User: What chemical problem does this site on bacterial small ribosomal subunit protein uS11 pose for an antibody Fv?

The target sequence is: MESGHVYVQASYNNTLITVTDASGNVITWASAGSLGFSGPKKATPFAAQKVTAVVLEKIQKTGPFQLHVVVKGVGSGRDSVIRTLSGAQGFTVASLRDATPIPHNGPRPPKPRRV

The starting design is: VH: EVQLVESGGGLVQPGGSLRLSCAASGFTFEYNAMNWVRQAPGKGLEWVGEIRDARDKYTTHYAESVKGRFTISRDDSKNSLYLQMNSLKTEDTAVYYCARRRYIPFFDVIIFNYLDPWGQGTTVTVSS VL: DIVMTQTPLSLSVTPGQPASISCKSSQSLVYSDGKTGLNWVLQKPGQSPQRLIYEASKRASGVPDRFSGSGSGTDFTLKISRVEAEDVGVYYCMQVYSGITFGQGTKLEIK

Co-folded model of the target and the binder:
Amino acid sequence: MESGHVYVQASYNNTLITVTDASGNVITWASAGSLGFSGPKKATPFAAQKVTAVVLEKIQKTGPFQLHVVVKGVGSGRDSVIRTLSGAQGFTVASLRDATPIPHNGPRPPKPRRV
Amino acid sequence: EVQLVESGGGLVQPGGSLRLSCAASGFTFEYNAMNWVRQAPGKGLEWVGEIRDARDKYTTHYAESVKGRFTISRDDSKNSLYLQMNSLKTEDTAVYYCARRRYIPFFDVIIFNYLDPWGQGTTVTVSS
Amino acid sequence: DIVMTQTPLSLSVTPGQPASISCKSSQSLVYSDGKTGLNWVLQKPGQSPQRLIYEASKRASGVPDRFSGSGSGTDFTLKISRVEAEDVGVYYCMQVYSGITFGQGTKLEIK
Repeated sequence: MESGHVYVQASYNNTLITVTDASGNVITWASAGSLGFSGPKKATPFAAQKVTAVVLEKIQKTGPFQLHVVVKGVGSGRDSVIRTLSGAQGFTVASLRDATPIPHNGPRPPKPRRV
Repeated sequence: EVQLVESGGGLVQPGGSLRLSCAASGFTFEYNAMNWVRQAPGKGLEWVGEIRDARDKYTTHYAESVKGRFTISRDDSKNSLYLQMNSLKTEDTAVYYCARRRYIPFFDVIIFNYLDPWGQGTTVTVSS
Repeated sequence: DIVMTQTPLSLSVTPGQPASISCKSSQSLVYSDGKTGLNWVLQKPGQSPQRLIYEASKRASGVPDRFSGSGSGTDFTLKISRVEAEDVGVYYCMQVYSGITFGQGTKLEIK
């Protein structure tokens, strides 16, 4: 497959990356927790780089190779993911969008209740 | 050709048990949340519950009407979803559908938040 | 739980005429990024439910453009600009904001 989306959730205590095809079907994912990092180590730039490298390895033969990246959150691993994706041979970051909300006078987020 | 096929429906007496299965094909089952939805004869759709994938640690959620009596489980190696129904009541009589929830959790937002596809359903009848 | 209320519960429409279905939720369905957790589902006679509209207004792949969804917050509408015979069935609104709940359904029939 040629193009797809990379959703980067860079939270204060974890980095989660999910890769989808153009239709939104998940191809693969990884997180600092799924790689065995624990506690404060899950939120480091090093853990984020490792998560990114694992994801890239998982898609290196099948794609997607044109990556539409969507980033959310202000965790310390955020820039490490973006830099690692941008430098990866065989892949192109075709777009990058920051979806981090800027809550000042806007609505407050609802209580998380994931279904 | 994404498909879901339910099985295991039948006739059971009140207080009895049944186990429903849902076989998935045509997509990577392990990366999706899976749902059960039921429809009593001549009635509308009622959500029964959901099981998440590994990204959300396989957590389950249930409608209040079935909590404590129904259990959802999955076996990703067999591309299979299950519904264990215990202490069945006559009001549990319905066609039971499985449905895939395509989603990407993204903090408090779920991307692609809808049910597709749905199976063809399996009928459970609870009567004396 | 979020209660979903549909009106009307039944519609009888002459082919080629428009149809409109209202759905109200007991609370806002809007996420922090502005997206709306409201779907429309169609169940044709003798068939399983199928996806029609998501995010209040986006048509699923393969859905004709005579179907449109609109609304915000708690009030939602599904419109069919020209009803065809193949549109018969029961239409459900479905919230996916907190848990999943369905409206009562609206049965669409051809006169």

Model: The antibody has to cover exposed strands where aromatic and aliphatic side chains lie among polar ones, beside a tail rich in proline and positive charge. That means burying nonpolar surface without stranding polar groups away from water. At the start, heavy-chain CDR-H3 lies across target Tyr7, Gln9 and Lys72, while CDR-H1 and CDR-H2 meet target Trp29. Numbering runs sequentially along each chain.

All structures and binding changes here are computed predictions, not measurements.

User: What does the first step, heavy-chain Glu50Tyr, do?

Model: Predicted affinity falls, so the starting design remains the incumbent, the best so far. This CDR-H2 glutamate has no lasting contact with the target, and the tyrosine variant cannot be placed reliably, so the contacts offer no explanation.

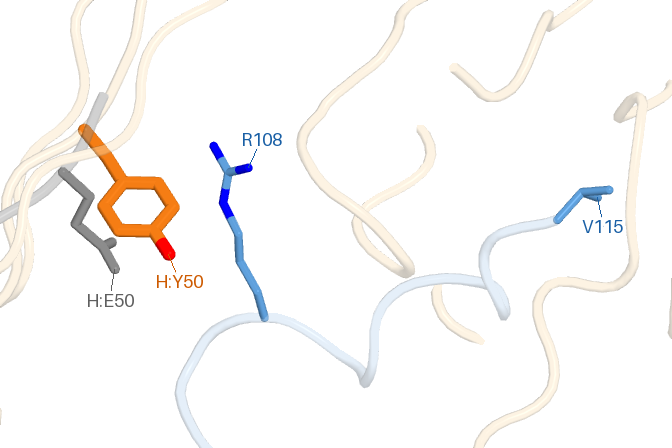
Heavy-chain Glu50Tyr is shown with target Arg108 and Val115, with the old side chain gray, the new one orange and the target blue. Here and below, any dashes link polar atoms that lie close in one sampled model; the text follows the consensus of the predictions, so the two can differ.

User: And heavy-chain Phe112Tyr, in CDR-H3?

Model: Predicted affinity rises, and this becomes the incumbent. Phenylalanine rests against target Gly24, while tyrosine keeps that contact and also reaches target Ser23. A ring with a polar tip may suit this small, exposed loop better than a wholly nonpolar ring does.

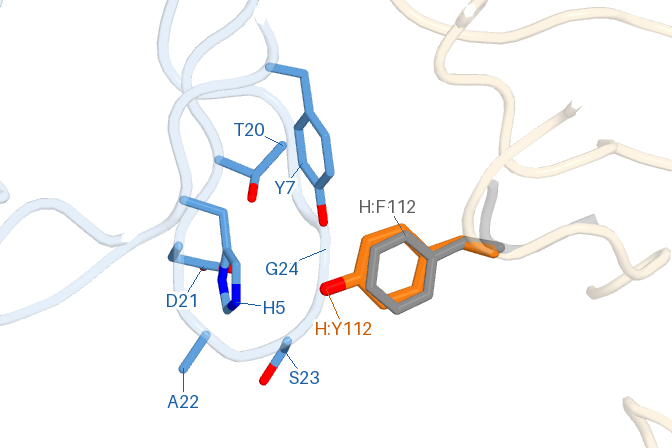
Heavy-chain Phe112Tyr is shown with target Tyr7, Ser23 and Gly24.

User: What about heavy-chain Tyr112Asn?

Model: Predicted affinity is about level, and tyrosine stays. Asparagine trades the ring's contacts with target Ser23 and Gly24 for a hydrogen bond to the Ser23 backbone. The antibody shifts, separating heavy-chain Phe106 from target Val8 but also moving heavy-chain Lys57 away from the like charge of target Lys42. These gains and losses may cancel.

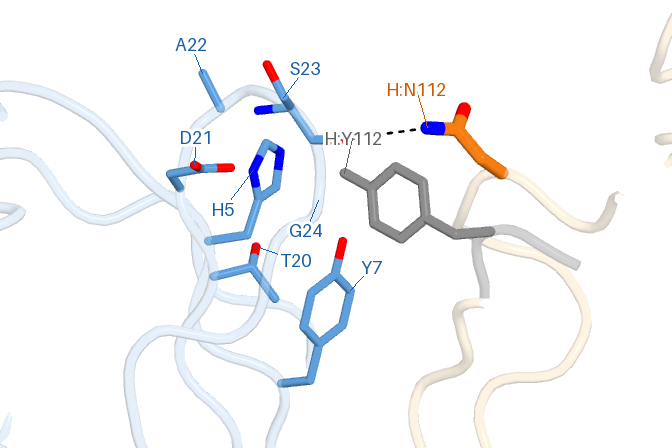
Heavy-chain Tyr112Asn appears with target Thr20 through Gly24.

User: How does heavy-chain Arg101Ser + light-chain Ser98Arg fare?

Model: Predicted affinity is far higher, and both mutations are carried forward. Neither arginine nor serine at heavy-chain position 101, in CDR-H3, holds a contact with the target. In CDR-L3, light-chain Ser98 grazes target Pro112 and Val115, whereas the arginine finds no regular partner.

The antibody resettles, however. Heavy-chain Tyr31 gains contact with target Thr28, heavy-chain Arg55 with target Thr18, and heavy-chain Pro105 with target Leu16. Heavy-chain Lys57 leaves the like-charged target Lys42, while heavy-chain Ile104 and Phe106 lose target Thr20 and Tyr7, respectively. The benefit may come from this rearrangement, and neither mutation can be credited alone.

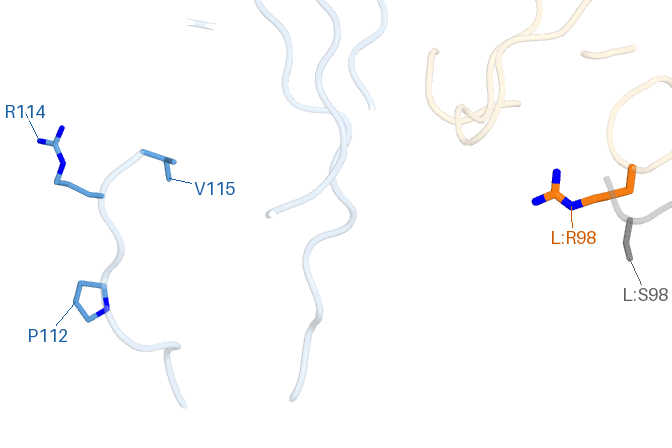
Light-chain Ser98Arg is shown with target Pro112, Arg114 and Val115.

User: What happens with heavy-chain Tyr31Met, in CDR-H1?

Model: By the model, it scores far below the incumbent. Tyrosine lies against target Val26, Thr28 and Trp29. A flexible methionine may be a poor substitute for a broad ring on that surface, but the variant's placement is too uncertain to say what it touches.

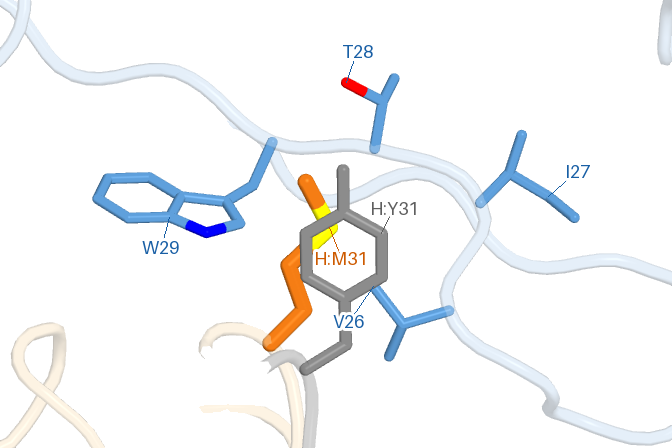
Heavy-chain Tyr31Met appears with target Val26 through Trp29.

User: And heavy-chain Tyr112Gly?

Model: This design is more likely to bind, by the model, and becomes the incumbent. By now the tyrosine contacts only target Ser23. Glycine makes no persistent contact, and the antibody moves somewhat. Direct contacts do not explain the gain, though less bulk or a freer backbone may help CDR-H3 settle in this version of the design.

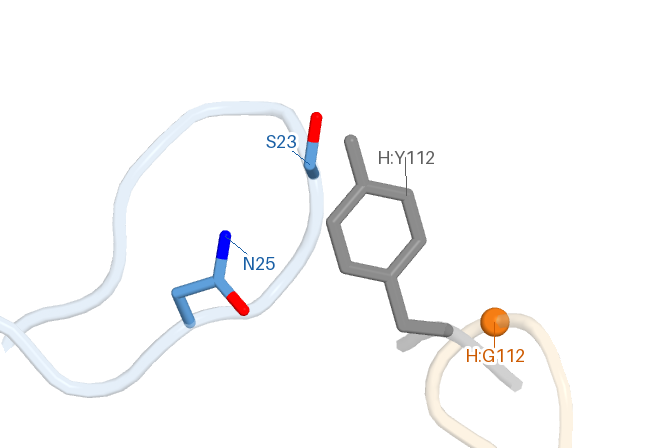
Heavy-chain Tyr112Gly is shown with target Ser23 and Asn25.

User: What does light-chain Tyr31Trp do?

Model: Predicted affinity is lower, so tyrosine is kept. Neither ring at this CDR-L1 position consistently touches the target. The binding position shifts, perhaps to accommodate the larger ring, but no particular contact accounts for the loss.

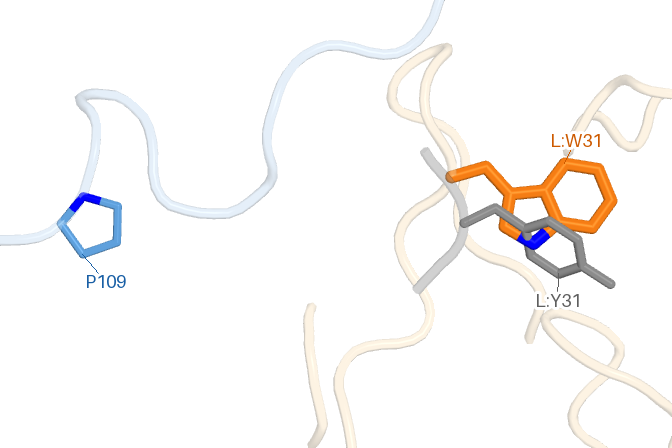
Light-chain Tyr31Trp appears with target Pro109.

User: How about heavy-chain Tyr31Val + Glu50Trp?

Model: Predicted affinity falls sharply, and neither mutation is kept. Tyrosine spans target Val26, Ile27, Thr28 and Trp29, whereas valine reaches only Val26. Heavy-chain Glu50 merely brushes target Pro110, and the tryptophan lies against target Arg108 and Pro109.

Elsewhere, light-chain Arg98 comes close to the like charge of target Arg108, heavy-chain Arg55 loses target Thr18, and heavy-chain Phe107 loses target Val71. Lost packing and repulsion plausibly outweigh the new tail contacts, but this step cannot divide the blame between the mutations.

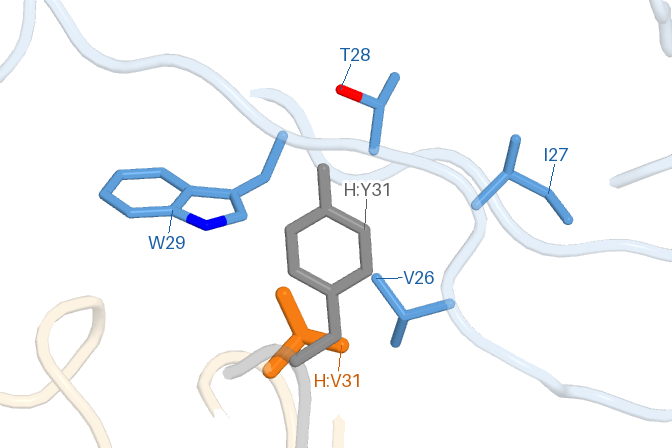
Heavy-chain Tyr31Val is shown with target Val26 through Trp29.

User: What follows from heavy-chain Arg52Trp, in CDR-H2?

Model: The design is much less likely to bind, by the model, so arginine stays. It skims target Pro109, while tryptophan leans on target Arg108 and the antibody shifts. Aromatic rings can pair well with arginine, so this contact alone does not explain the drop. The added bulk or lost charge may disturb the wider fit.

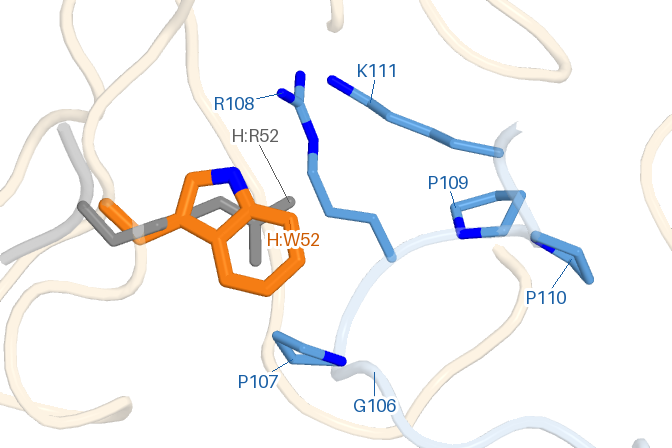
Heavy-chain Arg52Trp appears with target Gly106 through Lys111.

User: And heavy-chain Asp56Ser, in the same loop?

Model: Predicted affinity is far lower, and the incumbent holds. Aspartate has no stable target contact, while serine just reaches target Val115 in a shifted complex. No direct contact is lost at this position, so one possibility is that aspartate supports the shape or charge balance of this basic loop.

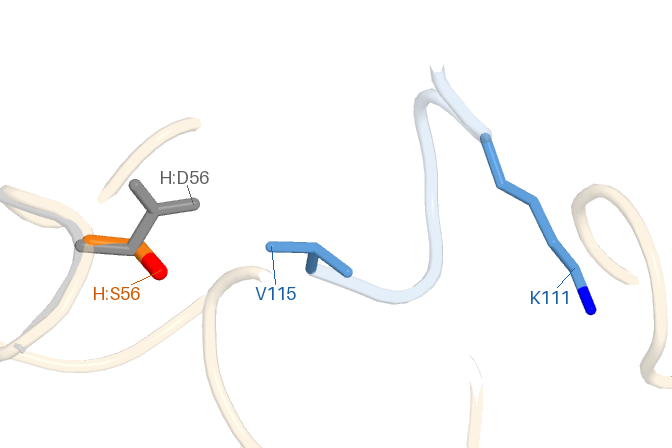
Heavy-chain Asp56Ser is shown with target Lys111 and Val115.

User: What about heavy-chain Ile111Thr, in CDR-H3?

Model: Predicted affinity is essentially unchanged, and isoleucine is retained. It sits against target Gly24, whereas threonine only brushes target Ser23 and Gly24 as the antibody adjusts. This exposed target loop seems to tolerate a smaller, more polar neighbor.

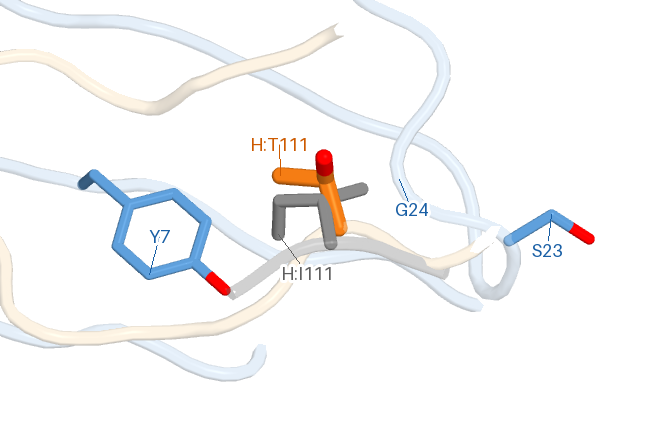
Heavy-chain Ile111Thr appears with target Tyr7, Ser23 and Gly24.

User: How does heavy-chain Ala54Gly compare?

Model: It scores below the incumbent in the prediction. This CDR-H2 alanine rests on target Trp29, but glycine hardly reaches the ring, and the complex shifts. Removing the methyl group probably costs a small nonpolar contact and may also loosen the loop.

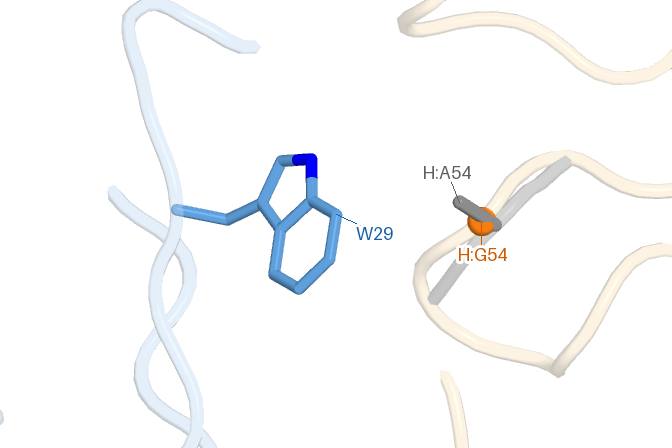
Heavy-chain Ala54Gly is shown with target Trp29.

User: What does heavy-chain Tyr31Val do alone?

Model: Predicted affinity falls steeply, so tyrosine stays. Coverage of target Val26 through Trp29 again shrinks to Val26, and the antibody shifts. Valine is therefore enough to cause a large predicted loss without heavy-chain Glu50Trp. Together with the methionine result, this suggests that the patch needs tyrosine's breadth and shape, beyond simple hydrophobicity.

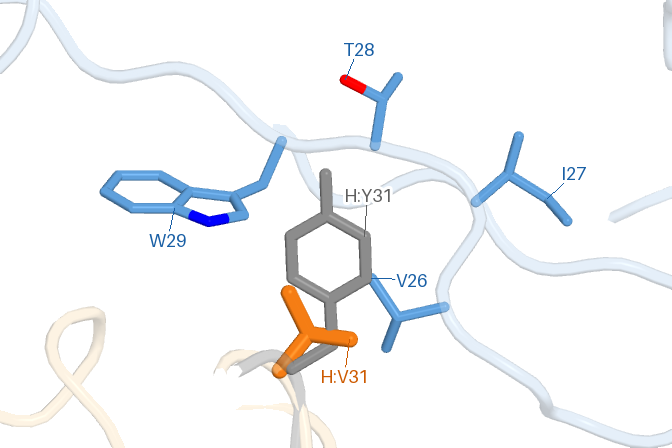
Heavy-chain Tyr31Val appears with target Val26, Ile27, Thr28 and Trp29.

User: And heavy-chain Phe107Ile, in CDR-H3?

Model: The model scores it far below the incumbent. Phenylalanine nestles among target Tyr7, Val8, Gln9, Val70, Val71, Lys72 and Ala99, and isoleucine keeps only Tyr7. In the shifted complex, heavy-chain Arg55 gains a hydrogen bond to target Thr18 and heavy-chain Phe106 presses against target Lys72. These apparently cannot replace a flat ring that bridges the strands.

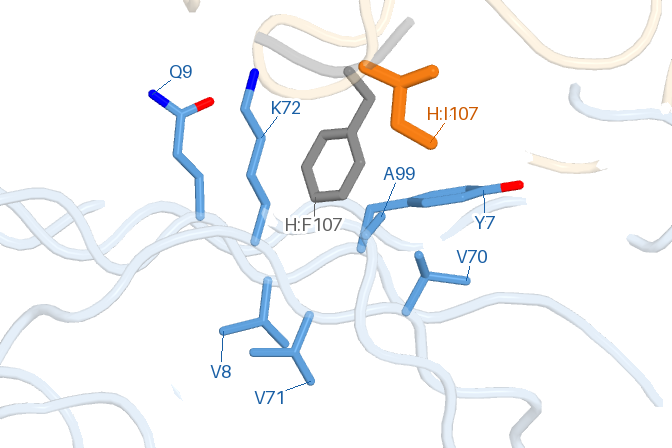
Heavy-chain Phe107Ile is shown with target Tyr7 through Gln9, Val70 through Lys72, and Ala99.

User: What about heavy-chain Phe107Gly?

Model: Predicted affinity is much lower, and the mutation is dropped. The ring's packing across the strands gives way to a hydrogen bond from the glycine backbone to target Gln9, and the antibody adopts a different binding arrangement. This suggests that phenylalanine helps position the whole interface.

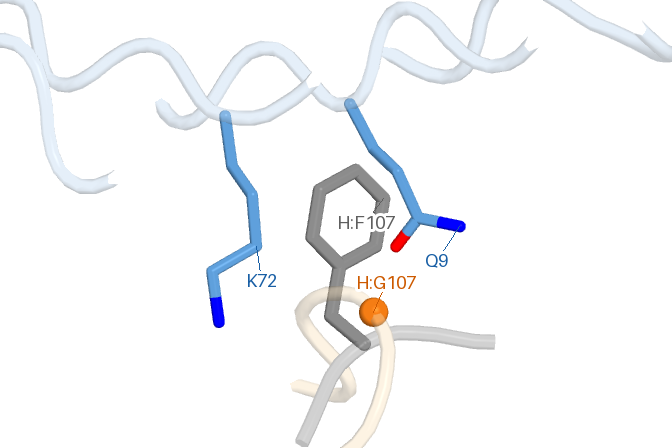
Heavy-chain Phe107Gly appears with target Gln9 and Lys72, with the old binder overlaid on the new arrangement.

User: And heavy-chain Phe107Tyr?

Model: By the model, it is far less likely to bind, so phenylalanine remains. Of the old contacts, tyrosine keeps only target Lys72, and it adds target Pro101. As the antibody shifts, heavy-chain Arg102 gains a hydrogen bond to the backbone of target Ser23. However, heavy-chain Arg55 loses target Thr18, and heavy-chain Phe106 loses its backbone hydrogen bond to target Lys72. The phenylalanine's niche may lack the room or polar partner that a hydroxyl needs.

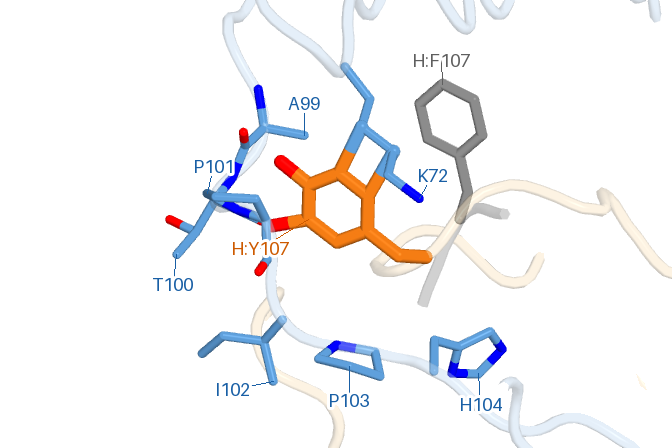
Heavy-chain Phe107Tyr is shown with target Lys72 and Ala99 through His104.

User: Which design comes out best overall?

Model: It carries heavy-chain Arg101Ser + Phe112Gly + light-chain Ser98Arg. Its predicted affinity is far higher than the starting design's, and its interface is modelled with confidence.

Its sequence is: VH: EVQLVESGGGLVQPGGSLRLSCAASGFTFEYNAMNWVRQAPGKGLEWVGEIRDARDKYTTHYAESVKGRFTISRDDSKNSLYLQMNSLKTEDTAVYYCARSRYIPFFDVIIGNYLDPWGQGTTVTVSS VL: DIVMTQTPLSLSVTPGQPASISCKSSQSLVYSDGKTGLNWVLQKPGQSPQRLIYEASKRASGVPDRFSGSGSGTDFTLKISRVEAEDVGVYYCMQVYRGITFGQGTKLEIK

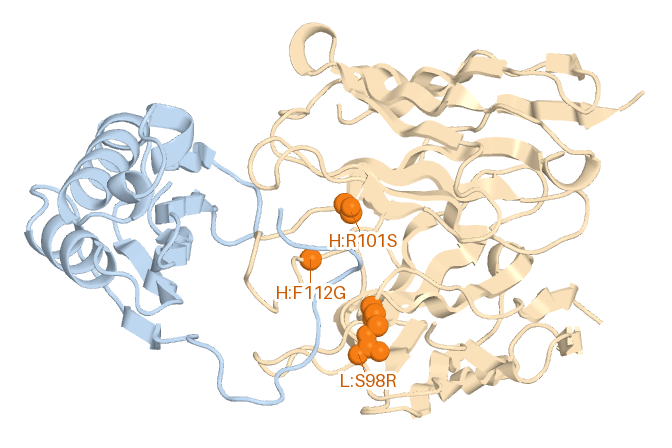
The whole final complex shows the target in pale blue and the binder in pale orange, with side chains that differ from the start as orange spheres.

User: What does this target want from a binder?

Model: The predictions favor two aromatic anchors. Heavy-chain Phe107 bridges the target strands around Tyr7 and Val70, where isoleucine, glycine and even tyrosine fare much worse. Heavy-chain Tyr31 covers target Val26 through Trp29, where methionine and valine are poor replacements. Nearby, the methyl of heavy-chain Ala54 is favored against target Trp29.

Other modelled contacts surround these anchors, though no step tests them directly. Heavy-chain Arg55 meets target Thr18 and Trp29, heavy-chain Ile104 meets target Tyr7, and heavy-chain Pro105 and Phe106 cover target Leu16. Hydrogen bonds join heavy-chain Arg102 to target Asn25, the heavy-chain Phe106 backbone to target Lys72, and heavy-chain His61 to the backbone of target Pro110.

Near the target's Ser23 loop, bulk appears less necessary: heavy-chain position 111 tolerates threonine, and glycine is favored at 112. The predictions also favor keeping heavy-chain Ser101 and light-chain Arg98 as a pair. They argue against large aromatics at heavy-chain positions 50 and 52, and against trading heavy-chain Asp56 for serine, even though the original residues there make little or no contact with the target.